A helical minibinder against the cyclophilin CYP18-2

An arginine stands beside a hydrophobic pocket in CYP18-2, a peptidyl-prolyl cis-trans isomerase, and offers both a positive charge and hydrogen bond donors to whatever settles there. The binder facing it has 88 residues. All structures and changes in binding described here come from computation, and none was measured in the laboratory.

Target sequence: MSARPEGSPPEVTLETSMGPFTVEMYYKHSPRTCRNFLELSRRGYYDNVLFHRIVKDFIVQGGDPTGTGRGGESIYGSKFEDEINKELKHTGAGILSMANAGPNTNGSQFFITLAPQPSLDGKHTIFGRVCRGMEVIKRLGSVQTDNTDRPIHEVKILRTKVID

Starting binder sequence: SQEEAYLEWLRDIVEEIIRARRAISTPEELEMHFKHVEFLLQSPDPENLERSLDRLPPELLREFEEVLREYEEEVRRRGGRVAWRRRR

This is the structural model for those sequences.
């Protein structure tokens, strides 16, 4: 069971303070969003970036270099448009999707679901899924948080590795 | 316009939240519902969110504010503090 099939989607491994996990990119469904995430990952933009918001049984959110929940920029120099696809839904844990502040306000922030989240369908660009290391996502989702869903003890991305 | 797109987006979410609340019959469903409420409405630009809520039809806003009151009570019961609070 050796080689990845030819034409396999690009992957990114996020090495976190709680272990590594790997996401595969839905590049054909959401090419602009995937390009943004891959390039930010290649640049080390996510290095030492907190998971600043973790909501038990709901989502793990990060990707803001300021750690405040109000920051993060795209490679395009501004916020960019949604890539909503009818065939992609938040059907379970491990869905990789963009955080936003309304339509067409994507920057660098993303979340990973911890359970099905159908209320988010059509409102956030789904651009991948966890393909390895789901146990790390579960660990991240179980950390103690304060009353604003911020982890009490820092958990963060240490570095990223693009596998294409 | 971008302002009109945001208002339509917000109206759709608020209507969805109100409809979903009506179908809830357990405390566990309600807890998850409030996580969705907080997530979808928590904004890097809370002033724009507040102003846009004021532009919703009054009856829709009133129903949504009932959902928000339930949410605030739940957070307080657990010893927490609301991440977002409507100012007016």
């Amino acid at each position: 069971m050796s080689a990845r099939p030819e034409g396999s989607p690009p992957e990114v491994t996020l090495e976190t303070s709680m272990g590594p996990f790997t996401v595969e990119m839905y590049y054909k469904h959401s090419p602009r969003t995937c390009r943004n995430f891959l390039e930010l990952s290649r640049r080390g933009y996510y290095d030492n970036v907190l998971f600043h918001r973790i909501v038990k049984d709901f989502i793990v959110q990060g990707g803001d270099p300021t750690g405040t929940g109000r920051g993060g920029e795209s490679i395009y120099g501004s916020k960019f448009e949604d890539e909503i696809n009818k065939e992609l839904k938040h059907t379970g844990a491990g869905i990789l999707s963009m955080a936003n502040a309304g339509p067409n306000t994507n920057g660098s922030q993303f979340f990973i679901t911890l359970a099905p989240q159908p209320s988010l369908d059509g409102k956030h660009t789904i651009f991948g899924r966890v393909c390895r290391g789901m146990e790390v996502i579960k660990r991240l989702g179980s950390v103690q948080t304060d009353n604003t869903d911020r982890p009490i003890h820092e958990v963060k991305i240490l570095r990223t590795k693009v596998i294409d | 316009s971008q302002e009109e797109a945001y208002l339509e987006w917000l109206r759709d979410i608020v209507e969805e939240i109100i409809r979903a609340r009506r179908a809830i019959s357990t405390p566990e469903e309600l807890e998850m519902h409030f996580k969705h409420v907080e997530f979808l409405l928590q904004s890097p630009d809370p002033e724009n969110l507040e102003r846009s809520l004021d532009r919703l039809p009054p009856e829709l806003l009133r129903e949504f504010e009932e959902v928000l009151r339930e949410y605030e009570e739940e957070v307080r019961r657990r010893g927490g503090r609301v991440a977002w609070r409507r100012r007016r």

The arginine is the target's Arg53, and the pocket is lined by Phe58, Ile59, Phe111, Leu120 and His124. The binder's second helix lies across this site and presents Phe39 to it, while its first helix runs past the target's Gly102, Pro103 and Lys123. Every edit is to the binder, and each candidate is built on the best design so far and compared with it.

Introducing F39Y+P44I is predicted to lower binding to the target. Tyr39 keeps most of the phenylalanine's pocket contacts but loses the target's Phe111. In the loop after the second helix, Pro44 rested on the target's Ala101, whereas Ile44 finds no lasting partner, and the binder's Tyr6 also leaves the target's Gly102. A hydroxyl may suit the greasy pocket poorly, or the loop may need proline's rigidity; the pair does not say which.

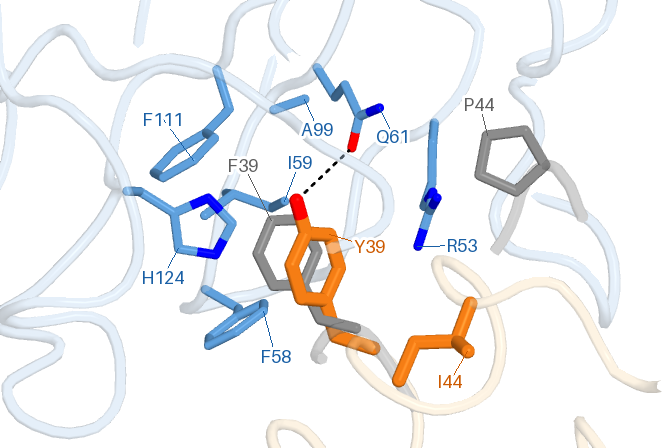
F39Y+P44I near the target's Arg53, Phe58 and Phe111, with old side chains in gray, new ones in orange and target residues in blue. Only one of the repeated predictions is pictured each time, with dashes for its possible hydrogen bonds; the text follows the consensus of the predictions, so the two can differ.

Once A5L+L40Y is in the sequence, predicted affinity is higher, and this becomes the best design so far. Leu40, on the second helix, had no stable contact. Tyr40 lies against the target's Leu120 and His124 and hydrogen bonds to the histidine, a natural role for a ring with a polar tip. Leu5, on the first helix, only grazes the target's Pro103 and Asn104, much as alanine grazed Pro103. The contacts point to the tyrosine, although neither edit is tested alone.

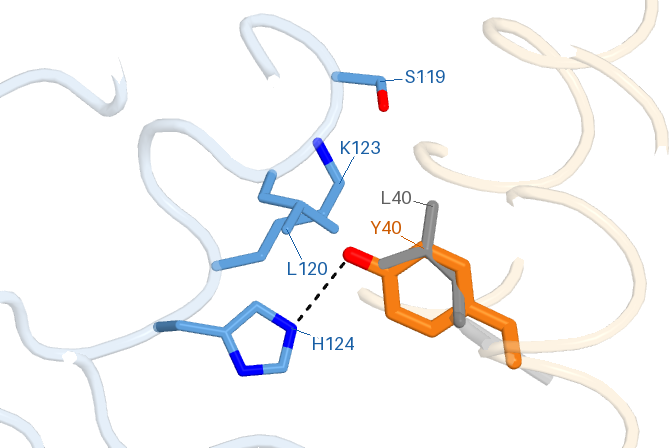
L40Y beside the target's Ser119, Leu120, Lys123 and His124.

Against the best design so far, E16N is computed to bind more weakly. Glu16, on the first helix, touched the target's Ser119 and formed a salt bridge with its Lys123, which the shorter, neutral asparagine hardly reaches. The binder's Asp12 takes up a bridge to the lysine, while its Lys35 loses contact with the target's Phe58. In this setting, the substitute bridge apparently does not make up for what is lost.

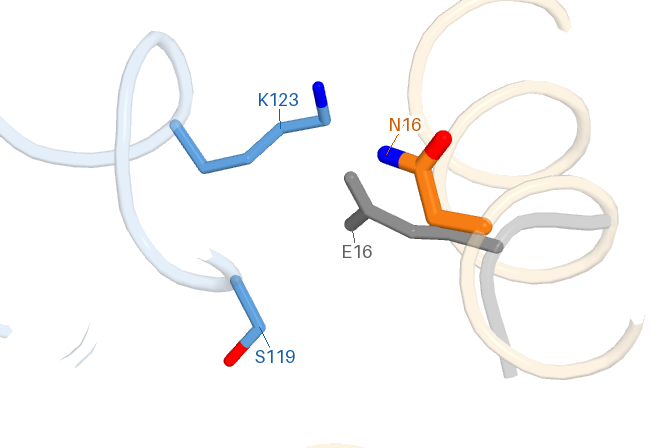
E16N with the target's Ser119 and Lys123.

Introducing Q2E is expected to weaken binding. Gln2, at the start of the first helix, hydrogen bonds to the backbone of the target's Pro103, and Glu2 holds no lasting contact. A likely reason is that an amide can donate a hydrogen bond to a carbonyl, whereas a carboxylate cannot. The binder's Lys35 also shifts, giving up the target's Phe58 and Lys56 backbone for a salt bridge with Asp149.

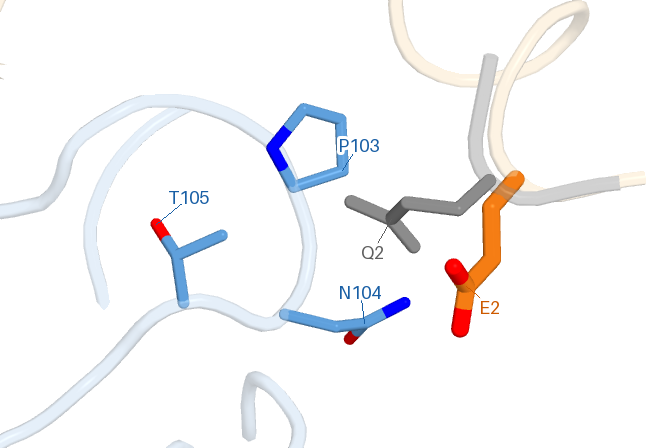
Q2E next to the target's Pro103, Asn104 and Thr105.

With I13A+P44E in the sequence, modelled affinity is much lower. Ile13, on the first helix, leaned on the target's Lys123, but alanine is too small to do more than brush it. Glu44 scarcely touches the target's Ala101, where proline sat against both that residue and Arg70. The binder's Glu16 loses its salt bridge, and its Tyr40 trades the hydrogen bond to the target's His124 for one to the Ser119 backbone. Removing two nonpolar supports together seems to unsettle the wider interface.

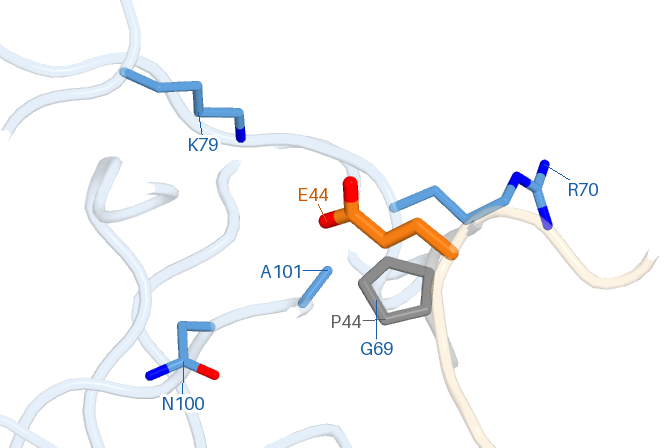
P44E near the target's Arg70, Asn100 and Ala101.

Compared with the best design so far, E38S is predicted to bind more strongly, and it is carried forward along with A5L+L40Y. Glu38, on the second helix, held its negative charge close to the target's Asp149. Serine removes that pairing, and its backbone now hydrogen bonds to the target's Arg53. The binder's Ala83 also comes to rest on the target's Thr148. This single edit accounts for the gain, plausibly because relief from repulsion lets the helix settle against the arginine.

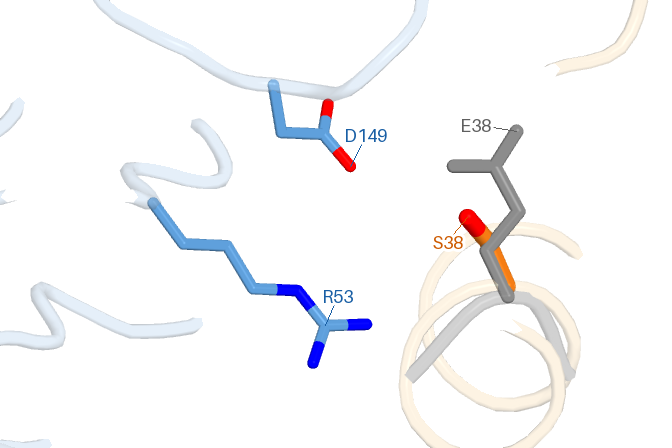
E38S with the target's Arg53 and Asp149.

Introducing E16D+H36V should leave predicted binding essentially intact. Asp16 preserves the salt bridge to the target's Lys123. His36, on the second helix, lay against the target's Phe58 and Ser119 and hydrogen bonded to Gln117 and Ser119. Valine keeps the packing without the hydrogen bonds, which suggests that they add little, perhaps because water can satisfy the same groups.

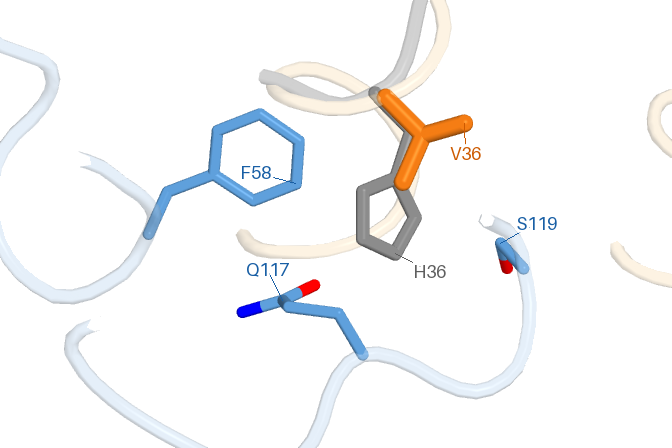
H36V among the target's Phe58, Gln117 and Ser119.

Once Y6F+Q42R is in place, computed affinity is about the same. Phe6 covers the target's Gly102 as tyrosine did, so the hydroxyl looks dispensable. In the loop after the second helix, Arg42 retains the glutamine's contact with the target's Thr148, but loses its hydrogen bond to Asp149 and brings a positive charge near Arg53. The contacts do not explain why this carries no evident cost.

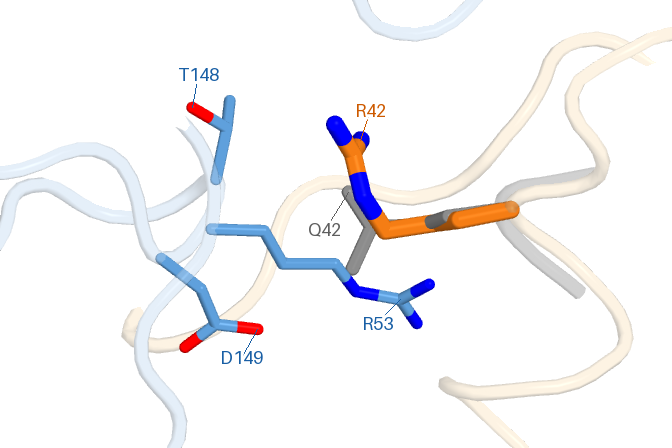
Q42R near the target's Arg53, Thr148 and Asp149.

E16D alone is modelled as equivalent to the best design so far. Aspartate is one methylene shorter than glutamate, yet it still pairs with the target's Lys123, whose long, flexible side chain can presumably meet either acid. The result also makes it unlikely that E16D was masking an effect of H36V earlier.

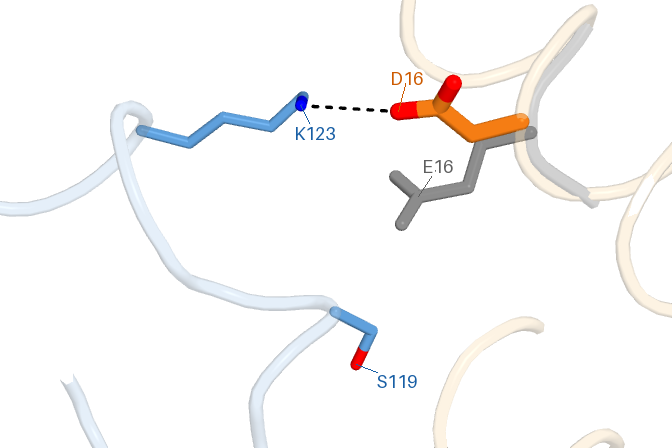
E16D with the target's Ser119 and Lys123.

Introducing H36V+V82P is expected to leave binding much as it is. Val36 again sits against the target's Phe58 and Ser119 without the histidine's hydrogen bonds. Position 82, in a loop near the binder's C-terminus, only skims the target's Asn147, whether it is valine or proline. Packing appears to be enough at position 36.

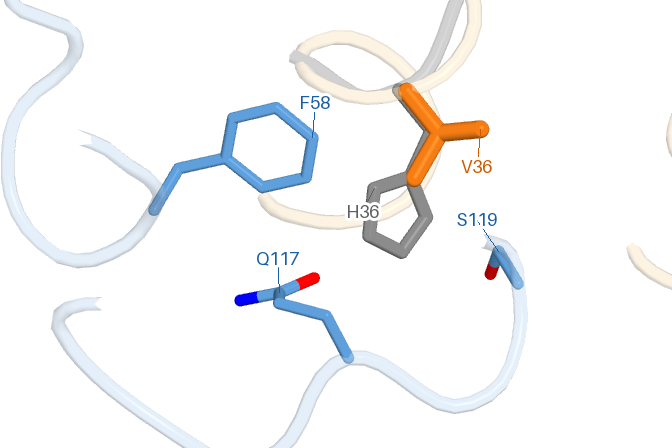
H36V beside the target's Phe58, Gln117 and Ser119.

When F39Y+P44M is in the sequence, predicted affinity is lower. Tyr39 keeps the backbone hydrogen bond to the target's Arg53 but once more loses Phe111, and Met44 fails to hold the proline's place on the target's Asn100 and Ala101. The binder's Lys35 and His36 lose some packing, and its Tyr40 again switches hydrogen bond partners. The pattern suggests that tyrosine seats differently in the pocket, but the accompanying loss of proline could equally cause the decline.

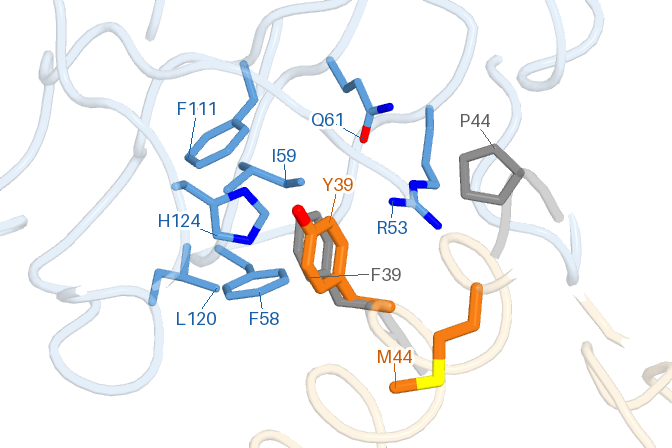
F39Y+P44M at the target's Arg53, Phe58, Phe111 and Leu120.

Set against the best design so far, E16N+R81M is about equal in computed binding. Asn16 has no lasting contact, so its bridge to the target's Lys123 is gone. Loop position 81 hydrogen bonds to the target's Asn147 through its own backbone, which methionine does as well as arginine. E16N was unfavorable earlier, and the contacts do not explain the difference. Either E38S or R81M may offset it, so the bridge seems useful in some settings without being essential.

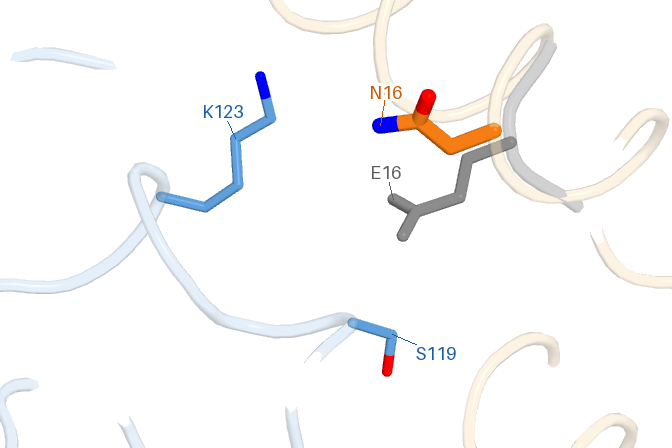
E16N near the target's Ser119 and Lys123.

Introducing Q2M+F39E is predicted to reduce binding sharply. No reliable bound arrangement emerges, so the new contacts cannot be described. Methionine lacks the amide with which Gln2 reached the target's Pro103 backbone, and glutamate puts a charge where Phe39 filled a hydrophobic pocket. Burying a carboxylate is costly, even with the target's Arg53 nearby, and is the likelier cause, though the two edits are not separated.

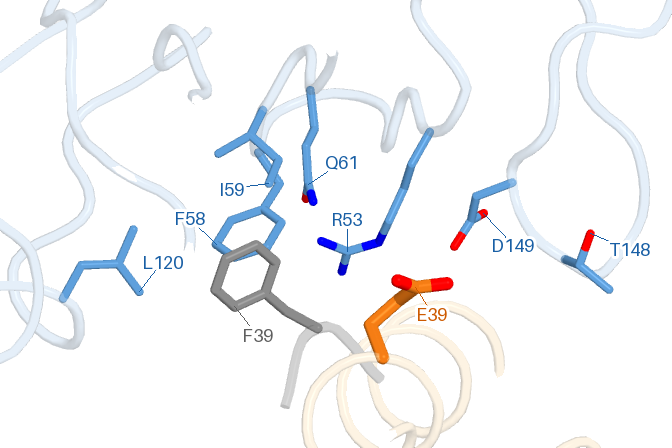
F39E with the target's Arg53, Phe58, Ile59 and Leu120.

Once E16T+P44R is present, expected affinity is far lower. Thr16 makes only glancing contact with the target's Lys123 in place of the salt bridge. Arg44 still touches the target's Asn100 but no longer Ala101, and the binder's Phe39 loses the target's Phe111 despite being unedited. Since the bridge has once been lost without harm, suspicion falls on the loop, where replacing proline may disturb how the neighboring helix enters the pocket.

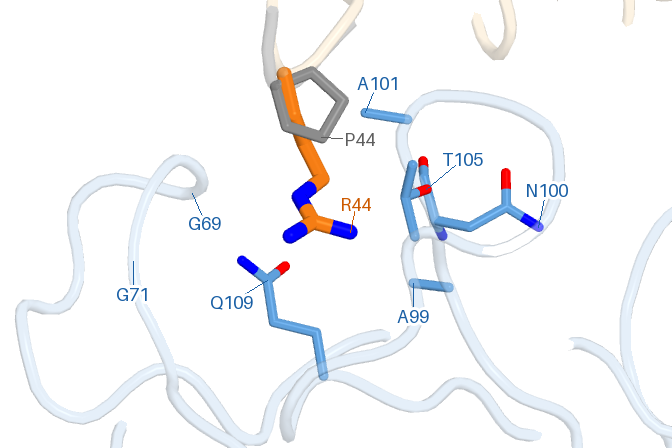
P44R near the target's Ala99, Asn100, Ala101 and Thr105.

S25R and the best design so far are equivalent in predicted binding. Position 25 lies in the loop between the first two helices, and neither serine nor arginine makes a sustained contact with the target. The added charge probably just faces solvent.

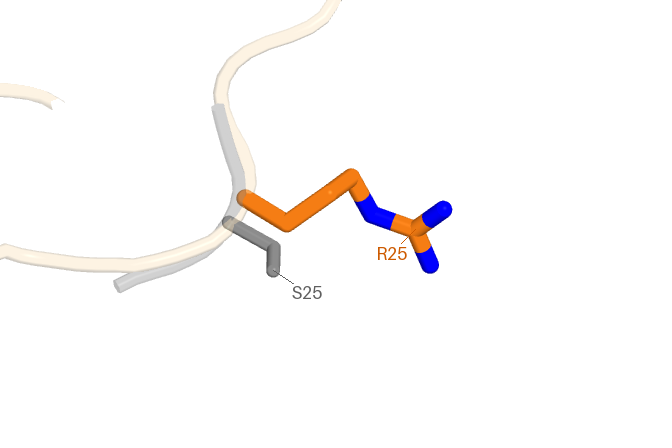
S25R, with no target residue close enough to be drawn.

Introducing I13R+E16L is computed to lower binding by a wide margin. Arg13 hydrogen bonds to the backbone of the target's Ser119 and Leu16 rests on that serine, but neither keeps the former contact with Lys123. The binder's Lys35, His36 and Phe39 each lose some packing too. A nonpolar residue and an acid around the lysine have been exchanged for a positive residue and a nonpolar one, which plausibly spoils the fit of both helices.

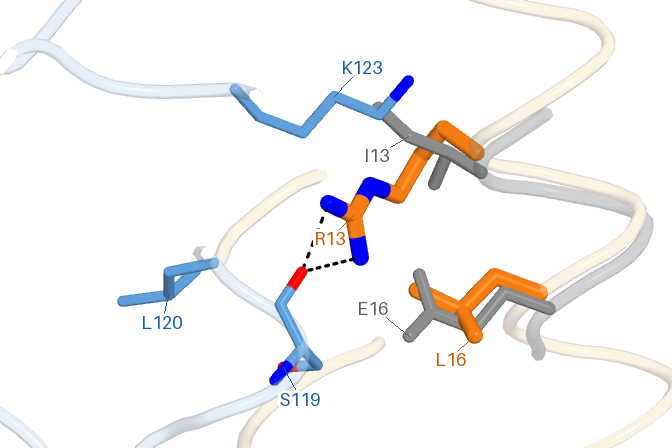
I13R+E16L with the target's Ser119, Leu120 and Lys123.

With Q42R+A83P in the sequence, modelled affinity is practically unchanged. Arg42 again stays on the target's Thr148 without the hydrogen bond to Asp149, while Pro83 gives up the alanine's contact with Thr148. The binder's Gly79 takes over from Arg81 in the backbone hydrogen bond to the target's Asn147, and its Lys35 loses a salt bridge to the target's Asp57. This edge of the interface seems able to rearrange at little cost.

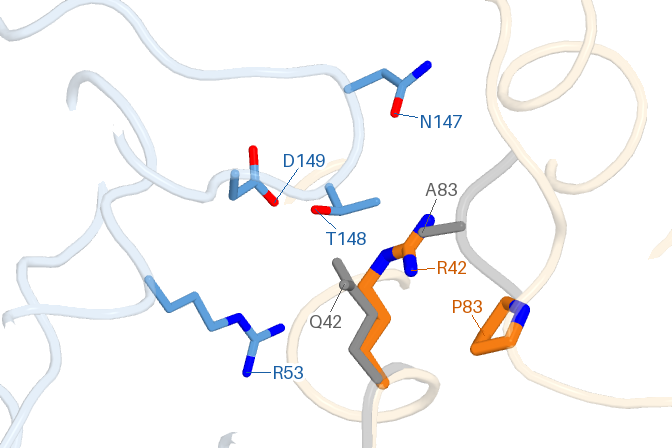
Q42R+A83P near the target's Arg53, Asn147, Thr148 and Asp149.

The best design overall carries A5L+L40Y+E38S. It is predicted to bind far more strongly than the starting design, and its interface is modelled with confidence.

Final binder sequence: SQEELYLEWLRDIVEEIIRARRAISTPEELEMHFKHVSFYLQSPDPENLERSLDRLPPELLREFEEVLREYEEEVRRRGGRVAWRRRR

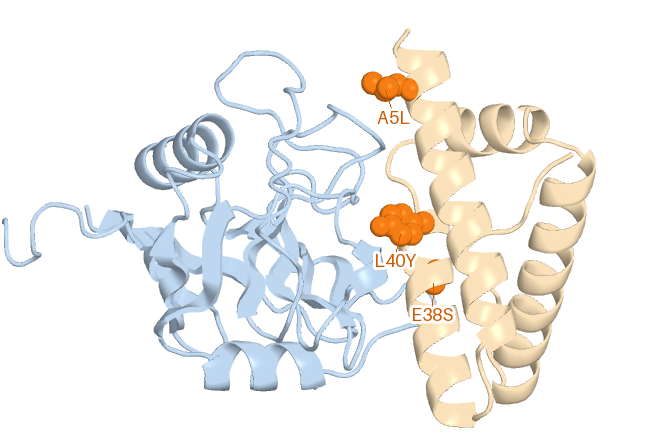
The whole final complex, with the target in pale blue, the binder in pale orange and the side chains of A5L+L40Y+E38S as orange spheres.

For this target, the predictions favor an interface centered on the binder's second helix. Phenylalanine at position 39 fills the pocket beside the target's Arg53, and tyrosine at 40 extends the contact across its Leu120 and His124, although that gain is shared with Leu5. Position 38 does better with a small, neutral serine than with an acid facing the target's Asp149. The first helix is best served by a hydrogen bond donor such as glutamine at 2, facing the target's Pro103 backbone, and by a bulky nonpolar side chain at 13 against its Lys123. Either acid suits position 16, though the need for one varies with context.

The predictions discourage acids at binder positions 2 and 38. They also advise caution in replacing Ile13, Phe39 or Pro44: every candidate that does so is expected to bind more weakly, though always with a second edit present. Position 36 accepts a small nonpolar side chain, position 6 takes phenylalanine as readily as tyrosine, and loop positions 25, 42 and 81 to 83 tolerate the changes tried.